# Editing a minibinder against a bacterial virulence factor domain-containing protein

Target sequence: MAPQLYLPLRRRPRGKLRADPGPTHVASAVVTEYQILYWRHIPAQVRVFDGRRPQSRQLPPRFQLDIDRVAMDEGLAGTDDYLSQWQWTERQHRVGEPAVLLEKLVTELVEEYDRSTGS

Starting binder: SKARERMIGLVPMRSKGKVDEKEKKYFYKEIDKFSKEEAKDVLSFIERYKEFIANEKFLKFFEELEEKLKEKI

Modelled complex:
Amino acid sequence: MAPQLYLPLRRRPRGKLRADPGPTHVASAVVTEYQILYWRHIPAQVRVFDGRRPQSRQLPPRFQLDIDRVAMDEGLAGTDDYLSQWQWTERQHRVGEPAVLLEKLVTELVEEYDRSTGS
Amino acid sequence: SKARERMIGLVPMRSKGKVDEKEKKYFYKEIDKFSKEEAKDVLSFIERYKEFIANEKFLKFFEELEEKLKEKI
């Protein structure tokens, strides 16, 4: 164990430069704008913007079924009060390609919802 | 309103991604039964609810329902 010279010390800065530094550099990464549609605190839809048309994805059917159950239980179905509780979030931004981010956001919302309901 | 209750099936359609022909026939049949006041009431609901519809086929269908309702008014 005596590569006794300072060769290891001198290689430390160059070791970093010898790796390809470009592929993980976020300065050229795509930043995607998105919004989430809620009824009260229940998410229902995600849309992402790619500079032209938004791409949209409904959450799994059980989310709308939960919204429907609450609305029916409270006598809100078909009322103006029901309609007034649909709300898009402010536009938010995240690194990622639009289609990839859309799928990731849906997954995160599903997991977060399931965690908050003890499911 | 009882008219809005008969049309409540429109709300869950947004999770399906397509317009079912049986559901379309049901809604047209119900609209044919509406009075002028019932049609006005349901029209006001649909006009607000469609603001939250992203699917172009559902938007087109809701627009068709709006035209049908306007004929009753």

All structures and effects on binding here are computed, not measured.

## Leucine in place of Ile8, asparagine in place of Arg14, tryptophan in place of Phe45, leucine in place of Phe52

Does this mutant of the binder become less sticky toward the target? Yes, far less, by prediction, so the starting design remains the reference, the best so far. In that design, Ile8 touches target Ala77, Arg14 and Phe52 flank target Trp86, and Phe45 covers target Gly78, Tyr82 and Leu83. The mutant cannot be placed reliably, and no single edit can be blamed.

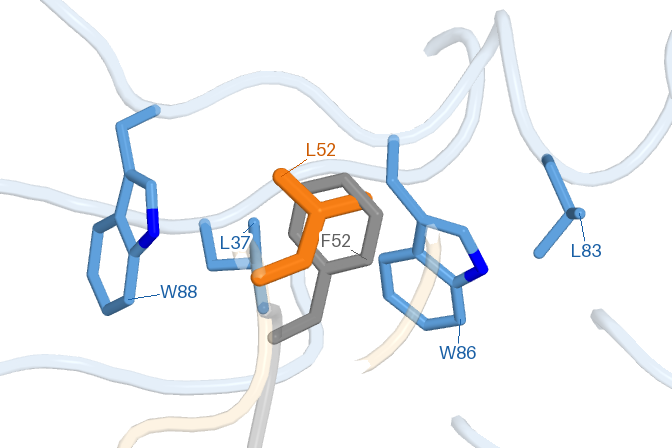
Leucine (orange) in place of Phe52 (gray), overlaid on the earlier pose near target Leu37 and Trp86 (blue). These views use one predicted model apiece and draw its polar contacts as dashes; only those that persist from model to model count as bonds in the text.

## Tyrosine in place of Phe45, aspartate in place of Glu56

Is this mutant a gain or a loss for binding? Seemingly neither: the prediction is a wash, and both edits are dropped. Tyrosine hydrogen-bonds to the backbone of target Gly78 but leaves target Tyr82, perhaps an even trade. Binder position 56 hardly reaches the target.

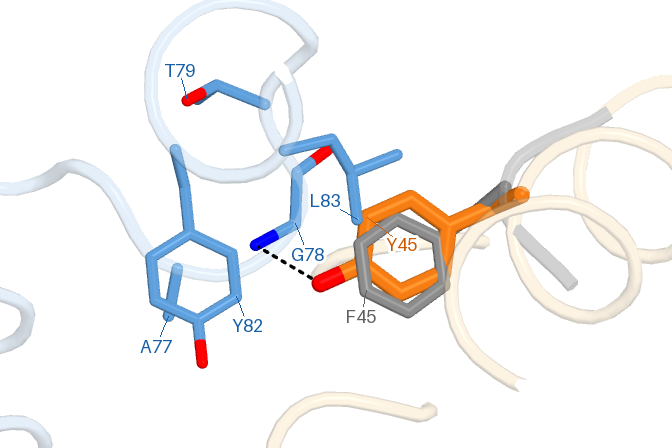
Tyrosine in place of Phe45, near target Gly78, Tyr82 and Leu83.

## Alanine in place of Pro12, phenylalanine in place of Arg14, glutamate in place of Ala54, alanine in place of Glu56

Is predicted binding better after these edits? No, it is far worse, and they are discarded. No trustworthy pose emerges. Binder Arg14 normally lies against target Gln64 and Trp86, and Ala54 against target Gln45. Both mutants lacking Arg14 fare badly, which suggests it matters without proving it.

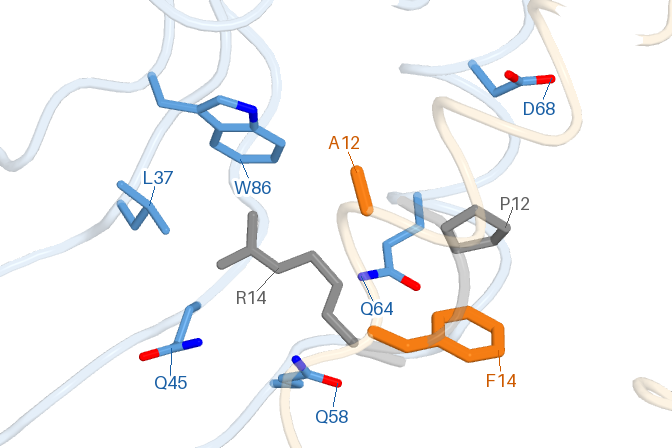
Phenylalanine in place of Arg14 and alanine in place of Pro12, with target Gln64, Asp68 and Trp86.

## Glutamine in place of Phe58

Does this mutant bind better or worse than the reference? Better, as modelled, and it becomes the reference. Neither side chain, in the binder's fourth helix, holds a steady contact with the target, so the contacts leave the gain unexplained.

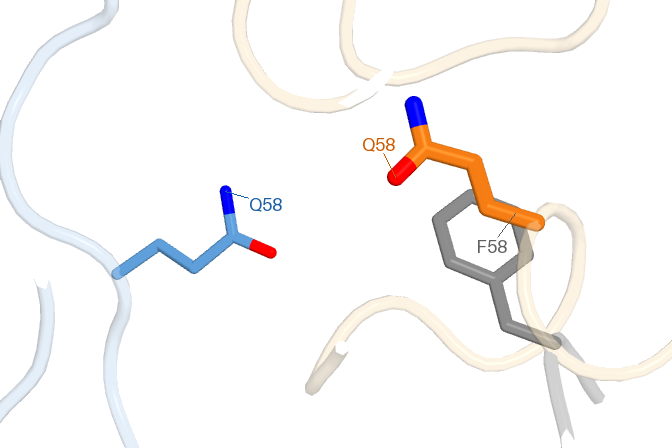
Glutamine in place of binder Phe58, near the target's own Gln58.

## Serine in place of Pro12, alanine in place of Ser15

Should I expect these edits to boost binding? No, expect little change, and the reference stays. Binder position 12 only grazes target Asp68 either way. Ala15 keeps serine's contacts with target Gln64 and Leu65, though not with Pro61.

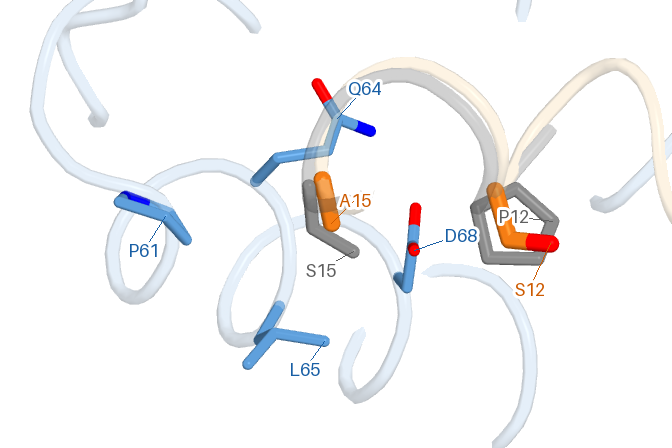
Alanine in place of Ser15 and serine in place of Pro12, near target Gln64, Leu65 and Asp68.

## Glutamate in place of Ile8, lysine in place of Pro12, lysine in place of Arg48, threonine in place of Ile53

Does the binder become less sticky with these edits? Yes, the prediction is weaker, and none is kept. Binder Lys12 reaches target Met72, but Lys48 lacks arginine's salt bridge to target Asp80, and binder Arg4 loses its own bridge there too. That, or setting charged Glu8 against nonpolar target Ala77, may explain the decline.

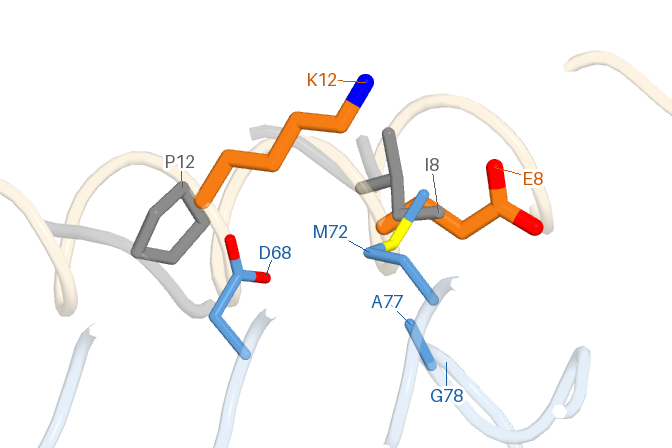
Glutamate in place of Ile8 and lysine in place of Pro12, near target Met72 and Ala77.

## Arginine in place of Met7, glutamine in place of Val11, serine in place of Pro12, leucine in place of Ile53

Would you call this mutant a gain or a loss? A predicted gain, and all four edits carry forward. Where methionine had no steady contact, Arg7 pairs with target Asp80, while binder Arg4 shifts to the backbone of target Gly75 and Ala77. Gln11 keeps valine's contact with target Tyr82 and adds a hydrogen bond to the Gly78 backbone. Polar side chains plausibly suit this loop's available backbone groups, though no edit is tested alone.

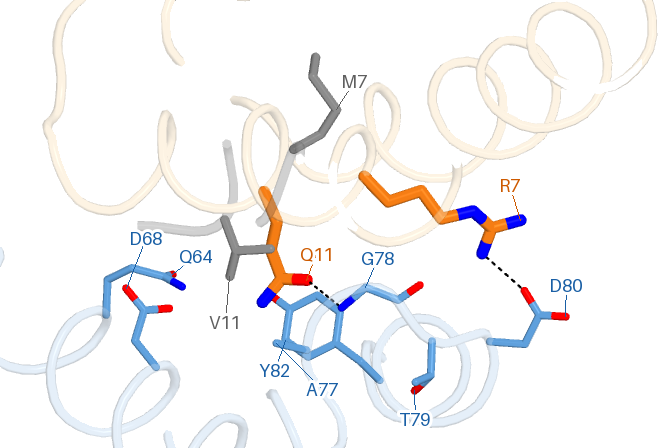
Glutamine in place of Val11 and arginine in place of Met7, near target Gly78, Asp80 and Tyr82.

## Glutamate in place of Gln11, phenylalanine in place of Arg48

Is binding better after these edits, or not? Not; it is computed to be worse, so both are dropped. Glu11 hydrogen-bonds to target Gln64 and Tyr82, but leaves Gly78 and sits near negatively charged Asp68. Phe48 gains target Trp86 and forfeits the Asp80 salt bridge. Either change in charge could be responsible.

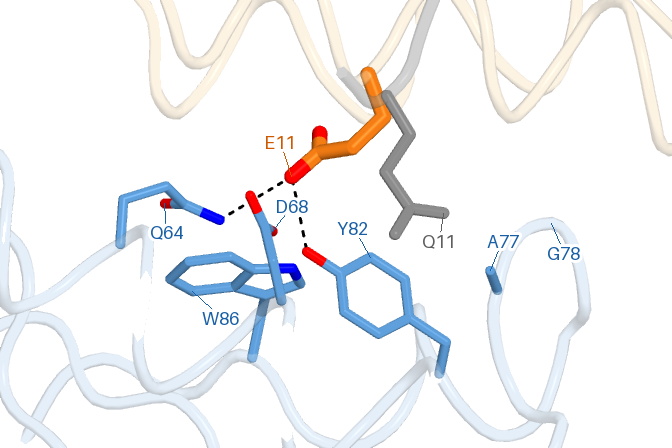
Glutamate in place of Gln11, near target Gln64, Asp68 and Tyr82.

## Alanine in place of Ser15, glutamate in place of Gly17

If I order this mutant, will it bind better or worse? Better, by prediction, and it is the new reference. Ala15 trades serine's hydrogen bond to target Asp68 for contact with Leu65, and binder Gln11 takes up Asp68. Glu17, in a binder loop, brushes target Pro61. Since Ala15 made little difference in an earlier mutant, Glu17 is the likelier contributor.

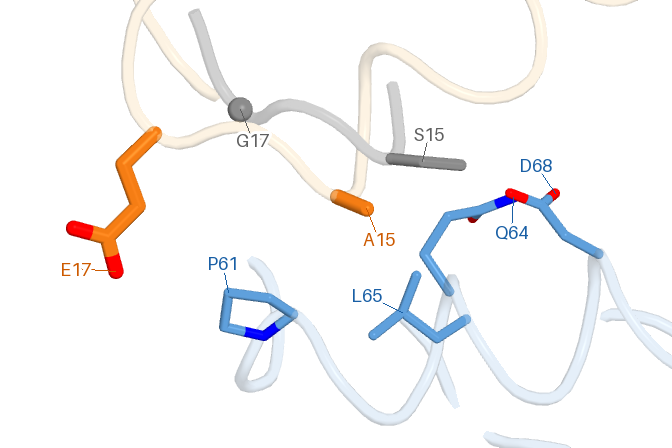
Alanine in place of Ser15 and glutamate in place of Gly17, near target Pro61, Leu65 and Asp68.

## Alanine in place of Arg6, alanine in place of Ile46

Should I expect a boost here? Yes, a large one is predicted, and both edits join the reference. Neither position steadily touches the target, before or after. Alanine favors helices and may help the binder's first and third helices settle: binder Tyr49 now hydrogen-bonds to target Tyr82, and Phe45 regains target Gly78.

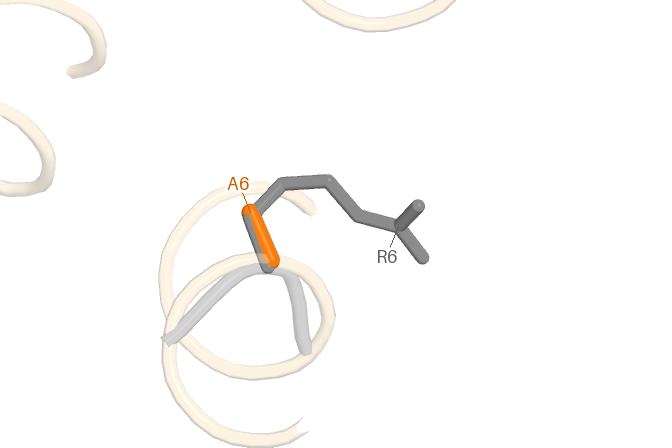
Alanine in place of Arg6, with no target residue close enough to draw.

## Glycine in place of Glu17

Does this edit make the binder less sticky? Yes, much less in the model, so Glu17 stays. Glycine loses the contact with target Pro61, and binder Arg14 lets go of target Ala44. A more flexible loop may hold the neighboring helix less firmly.

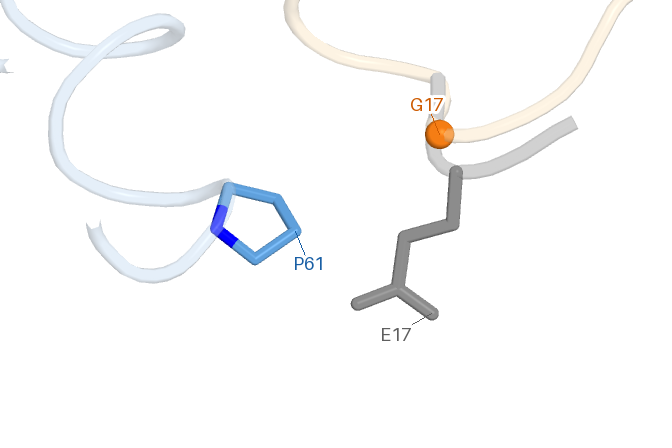
Glycine in place of Glu17, near target Pro61.

## Leucine in place of Tyr49, asparagine in place of Leu53

Is this pair a gain or a loss? A large predicted loss, and the reference stands. Binder Tyr49 hydrogen-bonds to target Gln64 and Tyr82 while nestling against Tyr82, Leu83 and Trp86. Leucine, lacking ring and hydroxyl, retains only Leu83. That probably outweighs the faint contacts with target Gln45 and Gln58 that Asn53 gives up.

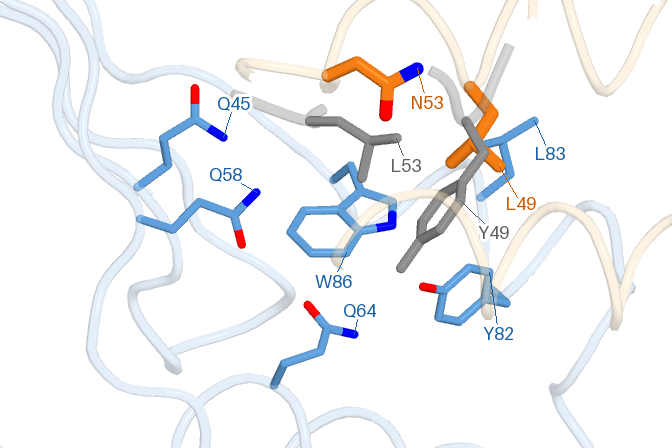
Leucine in place of Tyr49 and asparagine in place of Leu53, near target Gln45, Tyr82, Leu83 and Trp86.

## Leucine in place of Arg4, methionine in place of Arg48

Is modelled binding better after these edits? Not better; it is about the same, and neither is adopted. Leu4 exchanges hydrogen bonds to the target's loop for contact with Gly78. Met48 still rests on target Leu83, and binder Arg7 takes over the salt bridge to Asp80, perhaps compensating.

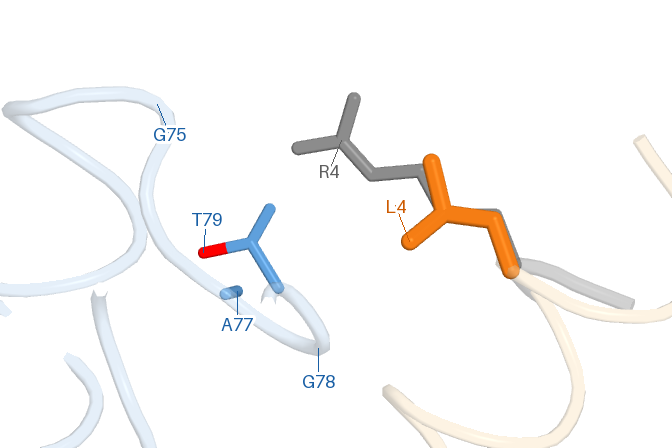
Leucine in place of Arg4, near target Gly75, Ala77 and Gly78.

## Phenylalanine in place of Tyr49, valine in place of Phe52

Does this mutant bind better or worse than the reference? Far worse, as computed, and it is set aside. Phe49 keeps the ring's contacts but cannot hydrogen-bond to target Gln64 or Tyr82. Val52 still meets target Leu37 and Trp86, with a smaller side chain and no backbone bond to Gln45. The missing hydroxyl, the lost bulk or both may be the cause.

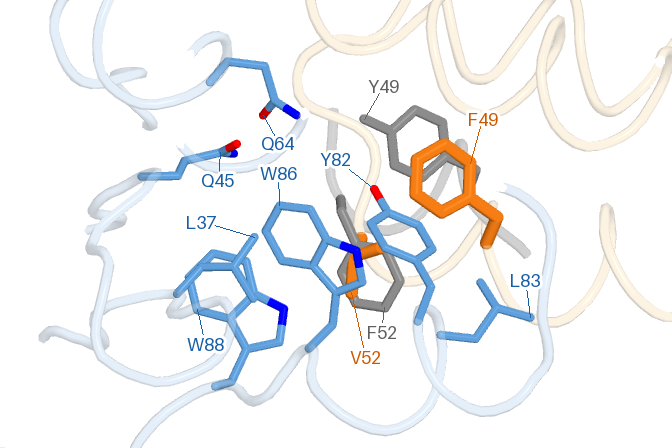
Phenylalanine in place of Tyr49 and valine in place of Phe52, near target Leu37, Gln64, Tyr82 and Trp86.

## Aspartate in place of Glu17

Should I expect this edit to boost binding? No, expect much the same, so Glu17 remains. The shorter aspartate only skims target Pro61, suggesting that an acidic side chain, or simply avoiding glycine, matters more than close contact.

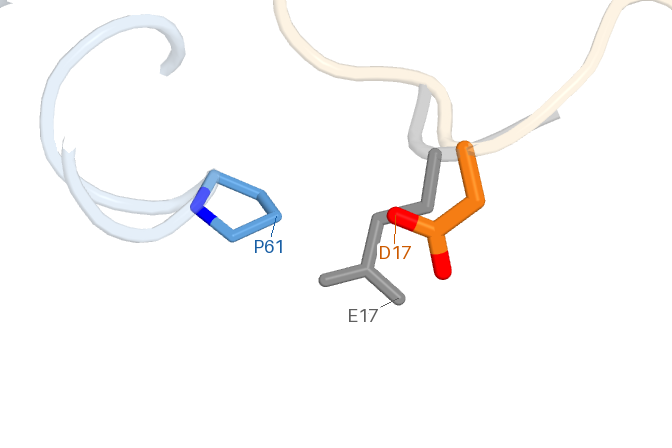
Aspartate in place of Glu17, near target Pro61.

## Serine in place of Ile8, valine in place of Gln11

Is the binder less sticky with these edits? Yes, far less, by prediction, and both are dropped. Ser8 swaps nonpolar contact with target Ala77 for a bond to its backbone. Val11 keeps target Tyr82 but cannot hydrogen-bond to Asp68 or Gly78, a likely part of the loss.

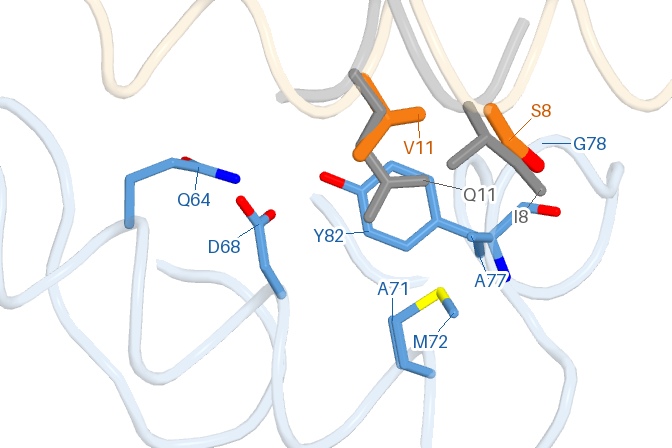
Valine in place of Gln11 and serine in place of Ile8, near target Asp68, Ala77, Gly78 and Tyr82.

## What does this target want from a binder?

The best design, predicted to bind far better than the start, is the reference that gained Ala6 and Ala46: SKAREARIGLQSMRAKEKVDEKEKKYFYKEIDKFSKEEAKDVLSFAERYKEFLANEKQLKFFEELEEKLKEKI

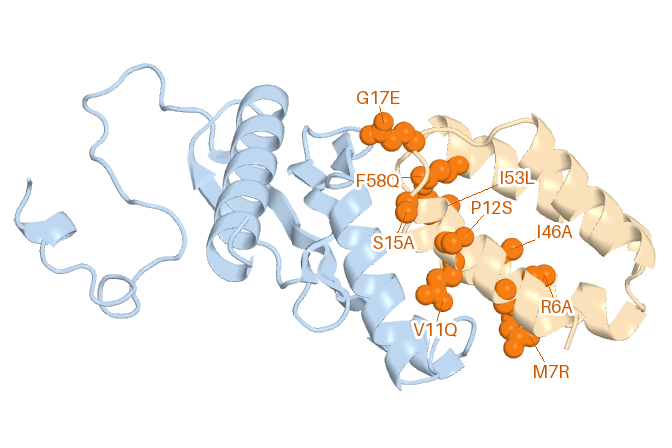
The final complex, target pale blue and binder pale orange, with changed side chains as orange spheres.

The predictions favor aromatic binder residues over the target's Leu37, Tyr82, Leu83 and Trp86: phenylalanine or tyrosine at 45, tyrosine at 49 and phenylalanine at 52. Along the first helix, they favor nonpolar Ile8 against target Ala77, neutral Gln11 linking target Asp68 and Gly78, and Arg14 reaching target Ala44, Gln64 and Trp86. An arginine at 7 or 48 can pair with target Asp80. Position 17 does well with either acidic residue, and away from the interface Gln58 and the Ala6 and Ala46 pair help.

They disfavor glycine at 17. Less certainly, since those edits came in groups, they argue against negative charge near target Asp68, polar residues at 8, smaller side chains at 49 or 52, and replacing Gln11 or Arg14.